# Designing a nanobody against AlpA

The target is the prophage CP4-57 regulatory protein AlpA from Vibrionaceae.

Target sequence: MFLSSPQSSLLRSAQAASVLGVSKATLYKHIQMGILPASIKMGPGSVAWLESELDAVISARIAGYSESDIKELVSQITAQRKLSFKEAK

The starting nanobody: QVQLVESGGGLVQPGGSLRLSCAASGITSTINLAGWYRQAPGKQRELVARSLSGGRTSYADSVKGRFTISRDNDKSTVYLQMNSLKPEDTAVYYCNILSYSYLDGSYSFSWGQGTQVTVSS

The two are predicted to dock like this:
Amino acid sequence: MFLSSPQSSLLRSAQAASVLGVSKATLYKHIQMGILPASIKMGPGSVAWLESELDAVISARIAGYSESDIKELVSQITAQRKLSFKEAK
Amino acid sequence: QVQLVESGGGLVQPGGSLRLSCAASGITSTINLAGWYRQAPGKQRELVARSLSGGRTSYADSVKGRFTISRDNDKSTVYLQMNSLKPEDTAVYYCNILSYSYLDGSYSFSWGQGTQVTVSS
Repeated sequence: MFLSSPQSSLLRSAQAASVLGVSKATLYKHIQMGILPASIKMGPGSVAWLESELDAVISARIAGYSESDIKELVSQITAQRKLSFKEAK
Repeated sequence: QVQLVESGGGLVQPGGSLRLSCAASGITSTINLAGWYRQAPGKQRELVARSLSGGRTSYADSVKGRFTISRDNDKSTVYLQMNSLKPEDTAVYYCNILSYSYLDGSYSFSWGQGTQVTVSS
């Protein structure tokens, strides 16, 4: 079964960095560290971040989750993209 | 939007037990993170217990061994079993839940309105 979902907000790198209050360089560094979810490929040469995923990480930080907890959450977020139907393939 | 309703609070004597429930309405999916916090009058809200990805749990030192967080994803409900209650546990208890909907691929992080727990002789 395909589950289609409306996208709530897709962000380009500048918007994603702004939502997180960091530079673009820091955005990518934190992705490499596993404490932020990686971009989603939208098409040839096109990537985006899903705002709800970034908000989830922000909310966990505000709630006092540790860095190791955040890495685990990011891993779960990434895995859930595959379970949410609609991975573009 | 996900709305959370806490219940199970009340007045209890020292040494007693209560089980708090936090039921999420509007959730169609899984609970990724869940937490219980408390706020006594004139104090800052503090962490009590967290249930993490992968089933790990974490507790404030003041409640370790007395409180147990658990969850039932099928019922979209989070619980806090509170045993050996003490007067210093008196507070409004709030739950928060990070949930995921596989219907639309989105996350929702919500706080409940709170439930009063009073431990008094």

Residues are numbered sequentially along each chain, not by an antibody scheme. Every structure and binding effect here is a computed prediction, not an experimental finding.

The site is mostly helical, with a loop carrying the target's G64 and Y65. The binder's CDR1 and CDR2 meet this loop and the stretch from D69 to Q80, while CDR3 reaches across the target's A56, A63, I77 and S84. All mutations are in the binder, and the starting design is the first running best.

## Variant 1

What do L33K, R50T, Y102F and L103V do to the interaction with the target?

They are predicted to loosen it greatly, and the variant has no reliable pose. In the running best, L33 lies against target Y65 and L73, while R50 rests on Y65 and hydrogen-bonds to the target's G64 backbone. Lysine brings charge to a hydrophobic contact, and threonine probably cannot match arginine's reach. Y102 and L103 make little or no contact, so the first two mutations are the likelier causes.

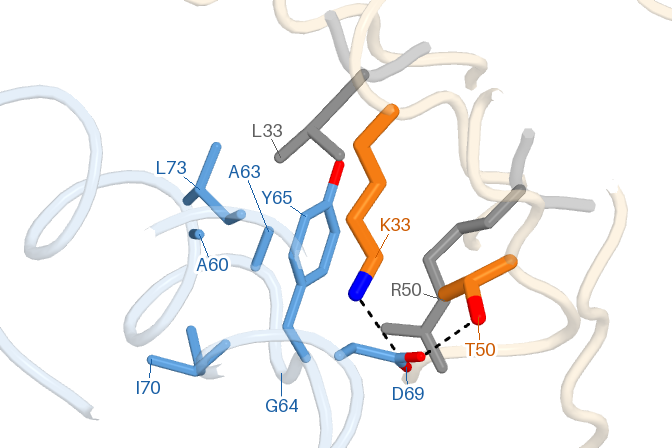
L33K and R50T near target G64, Y65 and L73, with old side chains gray, new ones orange and target residues blue. In every panel, a dashed line is a polar contact in that particular model; the description keeps to bonds found in a majority of the models.

## Variant 2

Would the L33F, G54A and G105Y variant bind more weakly than the running best, or more strongly?

More weakly, by prediction, with no dependable placement. A rigid ring may fit poorly where L33 meets target Y65 and L73. G54 hydrogen-bonds through its backbone to target E72, a geometry alanine could disturb, and tyrosine adds bulk where G105 only grazes the target.

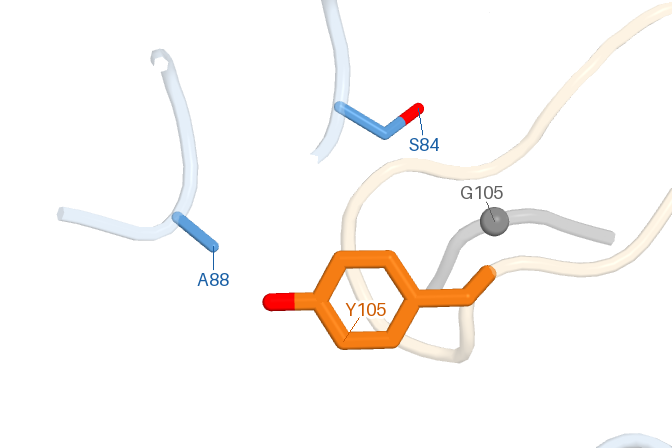
G105Y with target S84 and A88.

## Variant 3

Do L33F, G35S, R56Y and L98M make this a weaker binder?

Yes, it is predicted to be weaker, and its pose is uncertain. Tyrosine cannot replace R56's salt bridges to target D69 and E72, and L33F again puts a ring beside Y65. The effects of G35S, next to that same tyrosine, and L98M, over target A56 and L73, cannot be separated out.

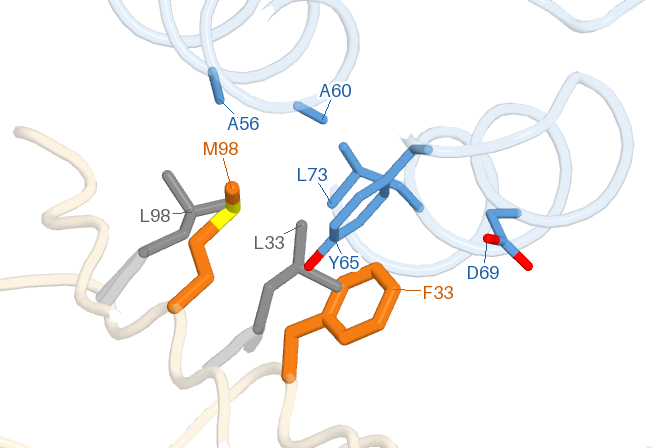
L33F and L98M among target A56, A60, Y65, D69 and L73.

## Variant 4

How do L98F, G105H, S106G and Y107H affect the interaction?

The prediction is a looser interaction, in a shifted pose. F98 keeps leucine's contacts with target A56 and L73 and adds A60 and Y65. H107 gives up tyrosine's hold on target E53, I77 and Q80, moving toward D55 and hydrogen-bonding to S59. H105 meets target S8, while position 106 stays marginal.

Despite some gains elsewhere, the binder loses the hydrogen bonds from N32 to target Q80 and from Y37 to the A63 backbone, along with R56's salt bridge to D69. The new contacts apparently do not repay these losses.

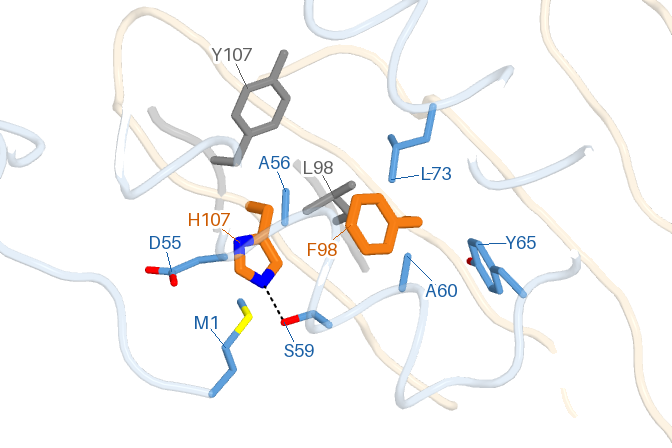
Y107H and L98F with target D55, A56, S59, A60, Y65 and L73.

## Variant 5

Would L33D, L98F and L103F give weaker or stronger binding?

Much weaker binding is expected, and no clear pose emerges. Aspartate replaces the leucine against target Y65 and L73 with a charge that is costly to bury, close to the target's acidic D69 and E72. That is a plausible cause, though F98 may also crowd the interface. Position 103 has no steady contact to lose.

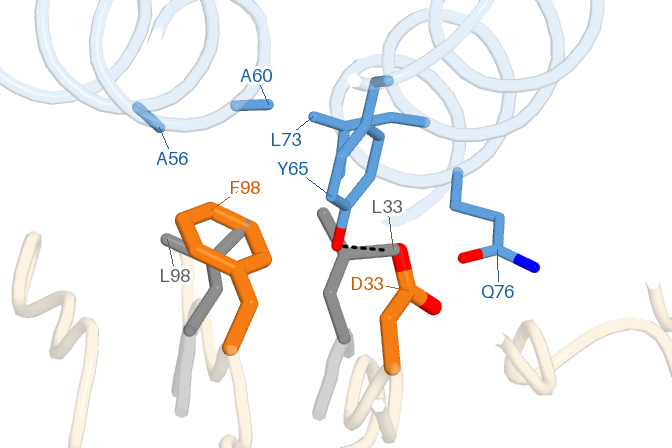
L98F and L33D with target A56, A60, Y65, L73 and Q76.

## Variant 6

Is the binder weaker with L52S, L98F, Y100H and Y107Q?

Yes, far weaker in the prediction, with no settled position. Besides enlarging residue 98, this variant shrinks three contacting side chains: L52 on target Y65 and D69, Y100 on Q80 and S84, and Y107 on E53, A56 and I77. Smaller polar replacements probably cover too little of these surfaces.

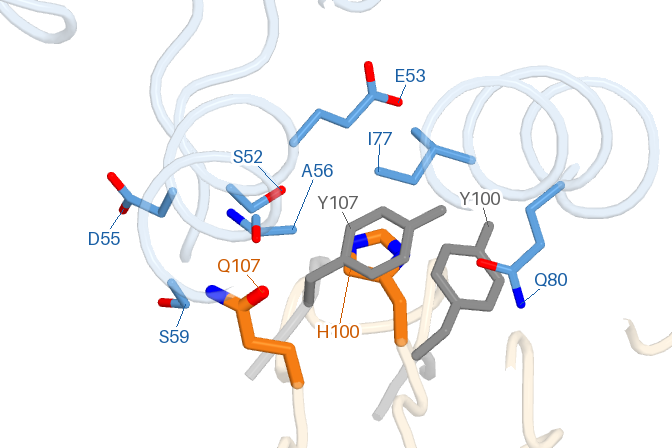
Y107Q and Y100H near target E53, A56, I77 and Q80.

## Variant 7

What happens to the interaction with L52D, L98I and Y102F?

It is predicted to loosen, leaving the pose unresolved. L52 lies against target Y65 and D69, so aspartate there would both lose hydrophobic contact and face a like charge. L98I, over target A56 and L73, and the peripheral Y102F are chemically milder, making L52D the leading suspect.

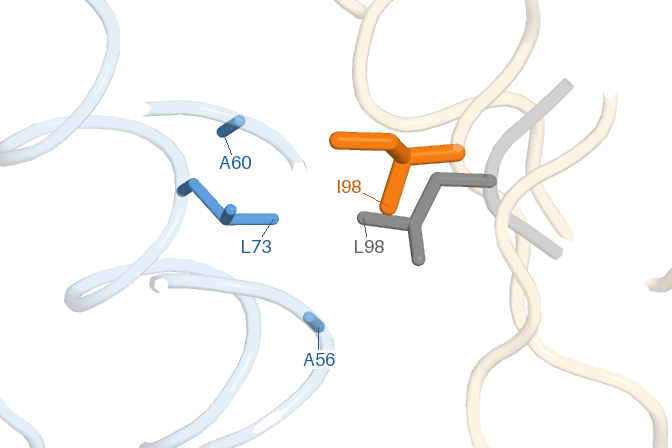
L98I beside target A56, A60 and L73.

## Variant 8

Would the R50G, L98I, Y100G and D104R variant bind more weakly or more strongly?

Far more weakly, according to the model, which finds no trustworthy pose. The glycines remove R50's grip on the target's G64–Y65 loop and Y100's on Q80 and S84. D104R also reverses a charge beside target S5. Losing two large side chains could explain the result, so it says little about L98I.

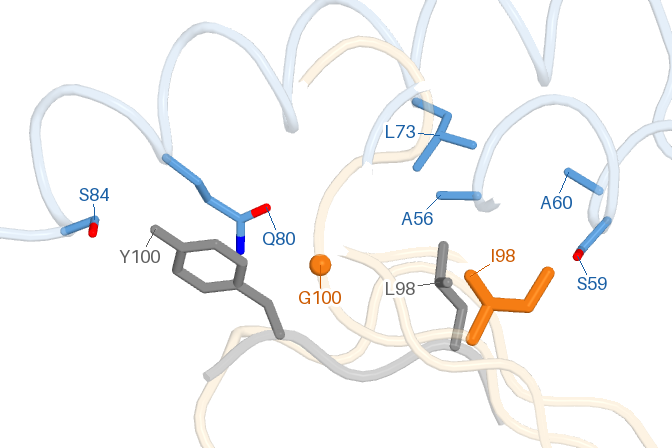
L98I and Y100G, laid onto the earlier design's pose, with target A56, A60, L73, Q80 and S84.

## Variant 9

Do N32S, S58E and Y107W weaken the binder?

No, it is predicted to be stronger, and this variant becomes the running best. W107 keeps tyrosine's contacts with target E53, A56 and I77, spreads onto S52, Q76 and Q80, and hydrogen-bonds through its backbone to S52. The side-chain bond to Q80 goes.

S32 keeps asparagine's hydrogen bond to target Q76 but not to Q80, and the previously free position 58 now places a negative charge near target D69. Neither looks helpful, so the broad indole ring is the likeliest source of the gain, though it is not tested alone.

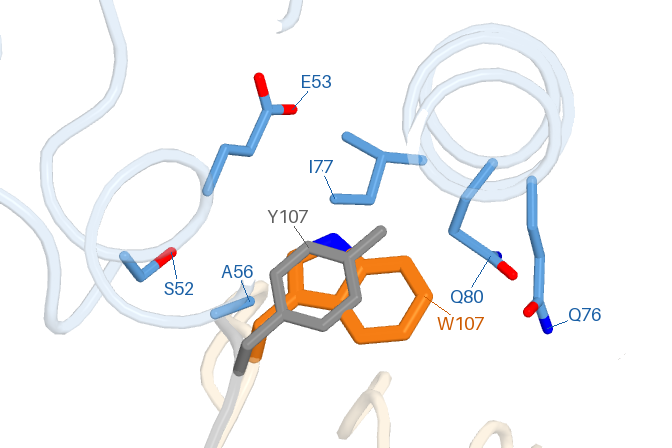
Y107W against target S52, E53, A56, Q76, I77 and Q80.

## Variant 10

What do S53G, Y100S and W107N do to the interaction?

They are expected to loosen it sharply, and the binder has no convincing pose. S53 only brushes the target, but Y100 and W107 together cover its Q76, I77, Q80 and S84. As in variant 6, replacing both aromatics with smaller polar residues probably strips away too much contact.

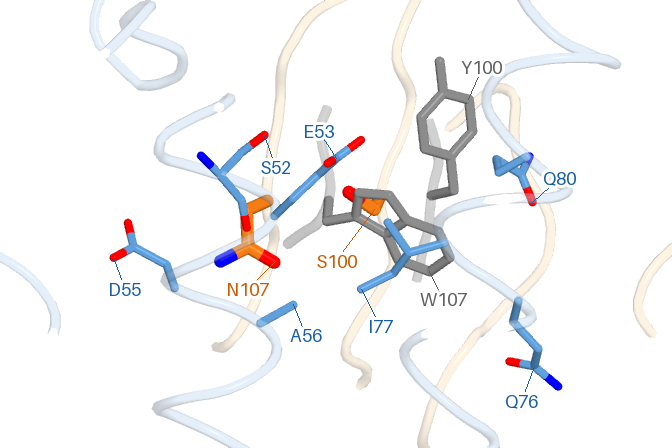
W107N and Y100S with target S52, E53, A56, Q76, I77 and Q80.

## Variant 11

Would T30V, R50K and L52F make binding weaker or stronger?

Weaker, the prediction says. K50 stays on target Y65 and gains a salt bridge to D69, but loses arginine's hydrogen bonds to the backbone of A63 and G64. F52 touches the same target residues as leucine, V30 remains marginal, and W107 slips off target S52. This suggests that arginine's multiple hydrogen-bond donors matter more at position 50 than charge alone.

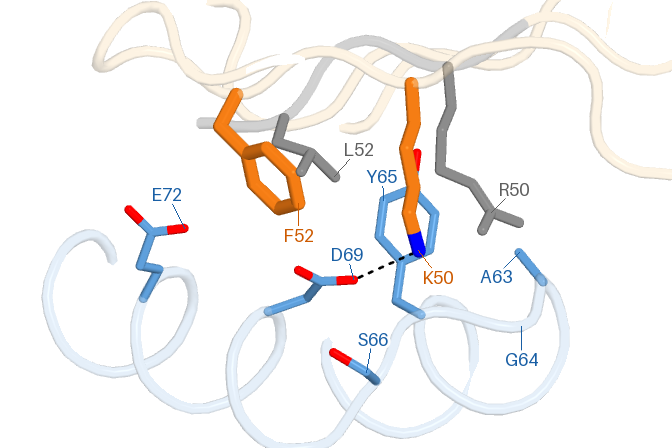
R50K and L52F with target A63, G64, Y65, D69 and E72.

## Variant 12

Is the binder any weaker with L33M, G55D and L98I?

It is instead predicted to be stronger, and becomes the running best. Flexible M33 extends leucine's contact with target Y65 to D69. I98 keeps target L73 and trades A56 for Y65, while D55 makes no steady contact.

The binder's S53 and N96 gain hydrogen bonds to target Q76 and Y65, and W107 reaches L73. In exchange, R56 loses its salt bridge to E72, Y100 its packing on S84, and W107 its bond to S52. A better fit around target Y65 and L73 may explain the gain. L98I also appears in variants 7 and 8, where its companions probably did the harm.

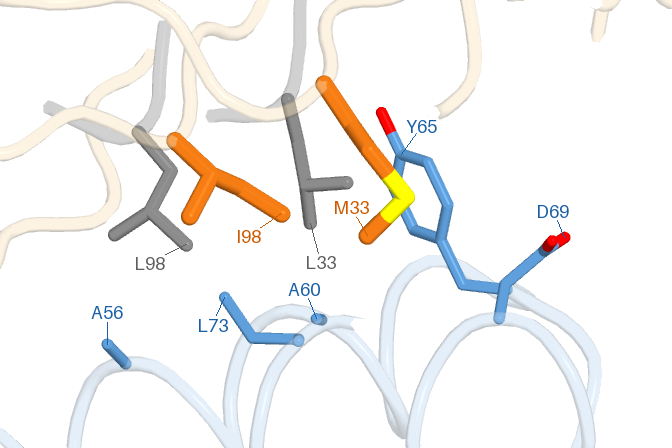
L33M and L98I around target A56, A60, Y65, D69 and L73.

## Variant 13

How do T28D, T30I, G35S and G105R change the interaction?

They tighten it in the prediction, giving a new running best. Where glycine scarcely reached, S35 hydrogen-bonds to target Y65. The binder's R50 also gains a bond to Y65, while N96 loses one. D28 stays clear of the target, and I30 and R105 newly graze its Q80 and S84.

The rearranged bonding around Y65 is a plausible explanation, but G35S is not isolated, and it did not rescue variant 3.

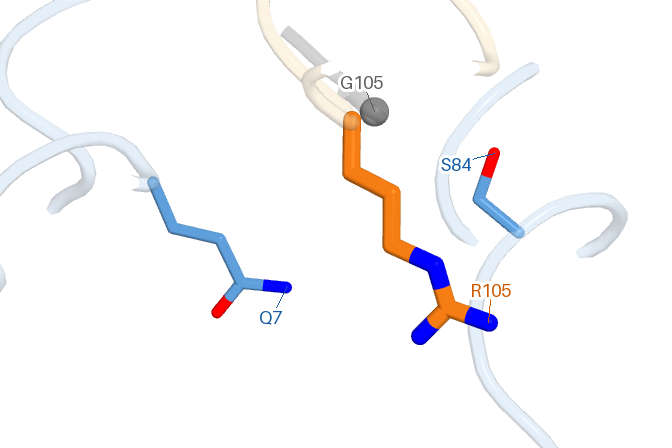
G105R near target Q7 and S84.

## Variant 14

Would the M33P, S35G and W107Y variant bind more weakly or more strongly?

Much more weakly, as modelled, and the pose moves. P33 keeps target Y65, E72 and L73 but loses D69, and G35 cannot bond to Y65. Y107 leaves target L73 and Q76 for S52, E53 and A56. A few contacts form elsewhere, but S32 loses its bond to target Q76, and Y37 and R50 lose theirs to the A63 backbone.

Two of these mutations restore starting residues. Proline, which constrains the backbone, may add to the cost of those reversions.

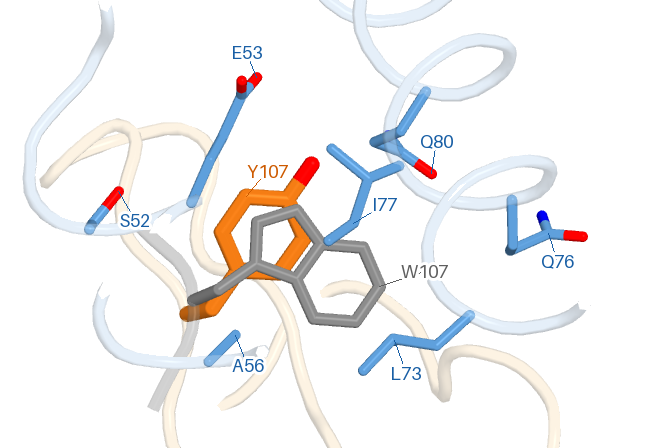
W107Y with target S52, E53, A56, L73, Q76, I77 and Q80.

## Variant 15

Do S32Y, M33R and D104H make this a weaker binder?

Yes, the predicted loss is large, and no pose is reliable. Tyrosine may be too bulky where S32 bonds to target Q76. Arginine might seem suited to target D69 and E72, but M33 also covers Y65 and L73, where charge is probably unwelcome. D104 hardly contacts the target.

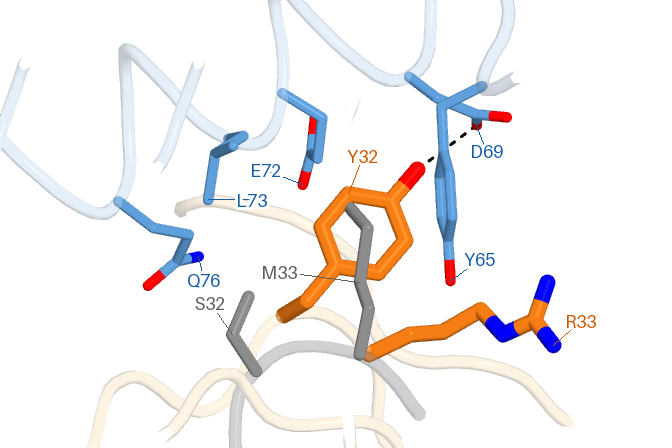
S32Y and M33R with target Y65, D69, E72, L73 and Q76.

## Variant 16

What do M33H, Y100L and F109M do to the interaction?

They loosen it greatly in the model, and the binder shifts. H33 leaves target Y65, D69 and E72, touching only L73 and Q76. L100 lacks the hydroxyl that bonded to target S84 and only skims Q80. M109 keeps phenylalanine's contacts with target S59, A60 and A63.

R50 gains a salt bridge to target D69 and W107 touches S52, but the bonds from S32 to Q76, S35 to Y65 and R50 to the A63 backbone disappear. The contacts point to positions 33 and 100 more than 109.

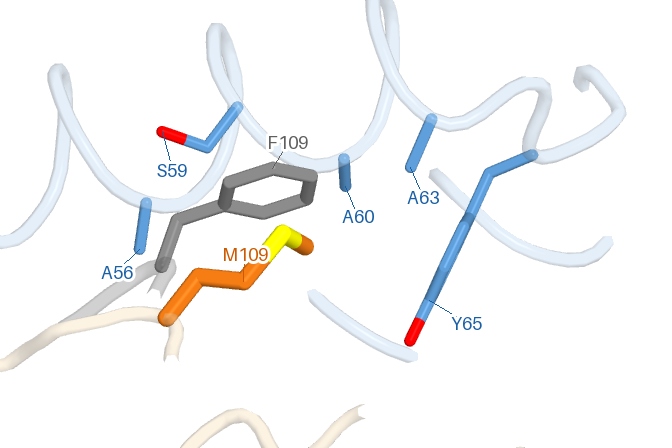
F109M with target A56, S59, A60, A63 and Y65.

## The resulting design

The best design is variant 13, which carries forward the mutations of variants 9 and 12. It is predicted to bind far better than the start, with moderate confidence in its interface.

Its sequence: QVQLVESGGGLVQPGGSLRLSCAASGIDSIISMASWYRQAPGKQRELVARSLSGDRTEYADSVKGRFTISRDNDKSTVYLQMNSLKPEDTAVYYCNIISYSYLDRSWSFSWGQGTQVTVSS

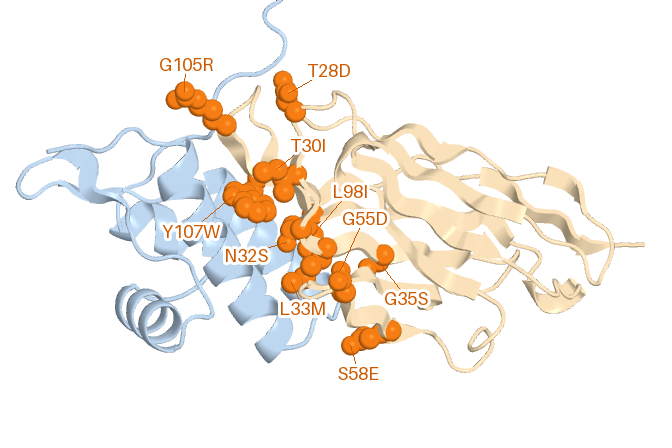
The final complex, with the target pale blue, the binder pale orange and side chains that differ from the start as orange spheres.

## What this target wants

Because mutations always come in groups, these preferences are inferences. The predictions favor hydrophobic, non-aromatic side chains against target Y65 and L73: methionine at binder position 33 and isoleucine at 98, with L52 alongside on Y65. Around this core they favor hydrogen bonds from S35 and R50 to target Y65, from Y37 and R50 to the A63 backbone, and from S32 to Q76. R56 pairs with the target's acidic D69 and E72.

In CDR3 they favor large aromatics: W107 across target L73, Q76, I77 and Q80, and Y100 on Q80 and S84. F109 covers target S59, A60 and A63, though the need for its ring is unsettled.

The predictions argue against charges or rings at binder position 33, small polar or acidic residues at 52, phenylalanine at 98, replacing R50, and shrinking 100 or 107. New contacts are unlikely to help when they cost the hydrogen bonds to the target's A63–Y65 backbone.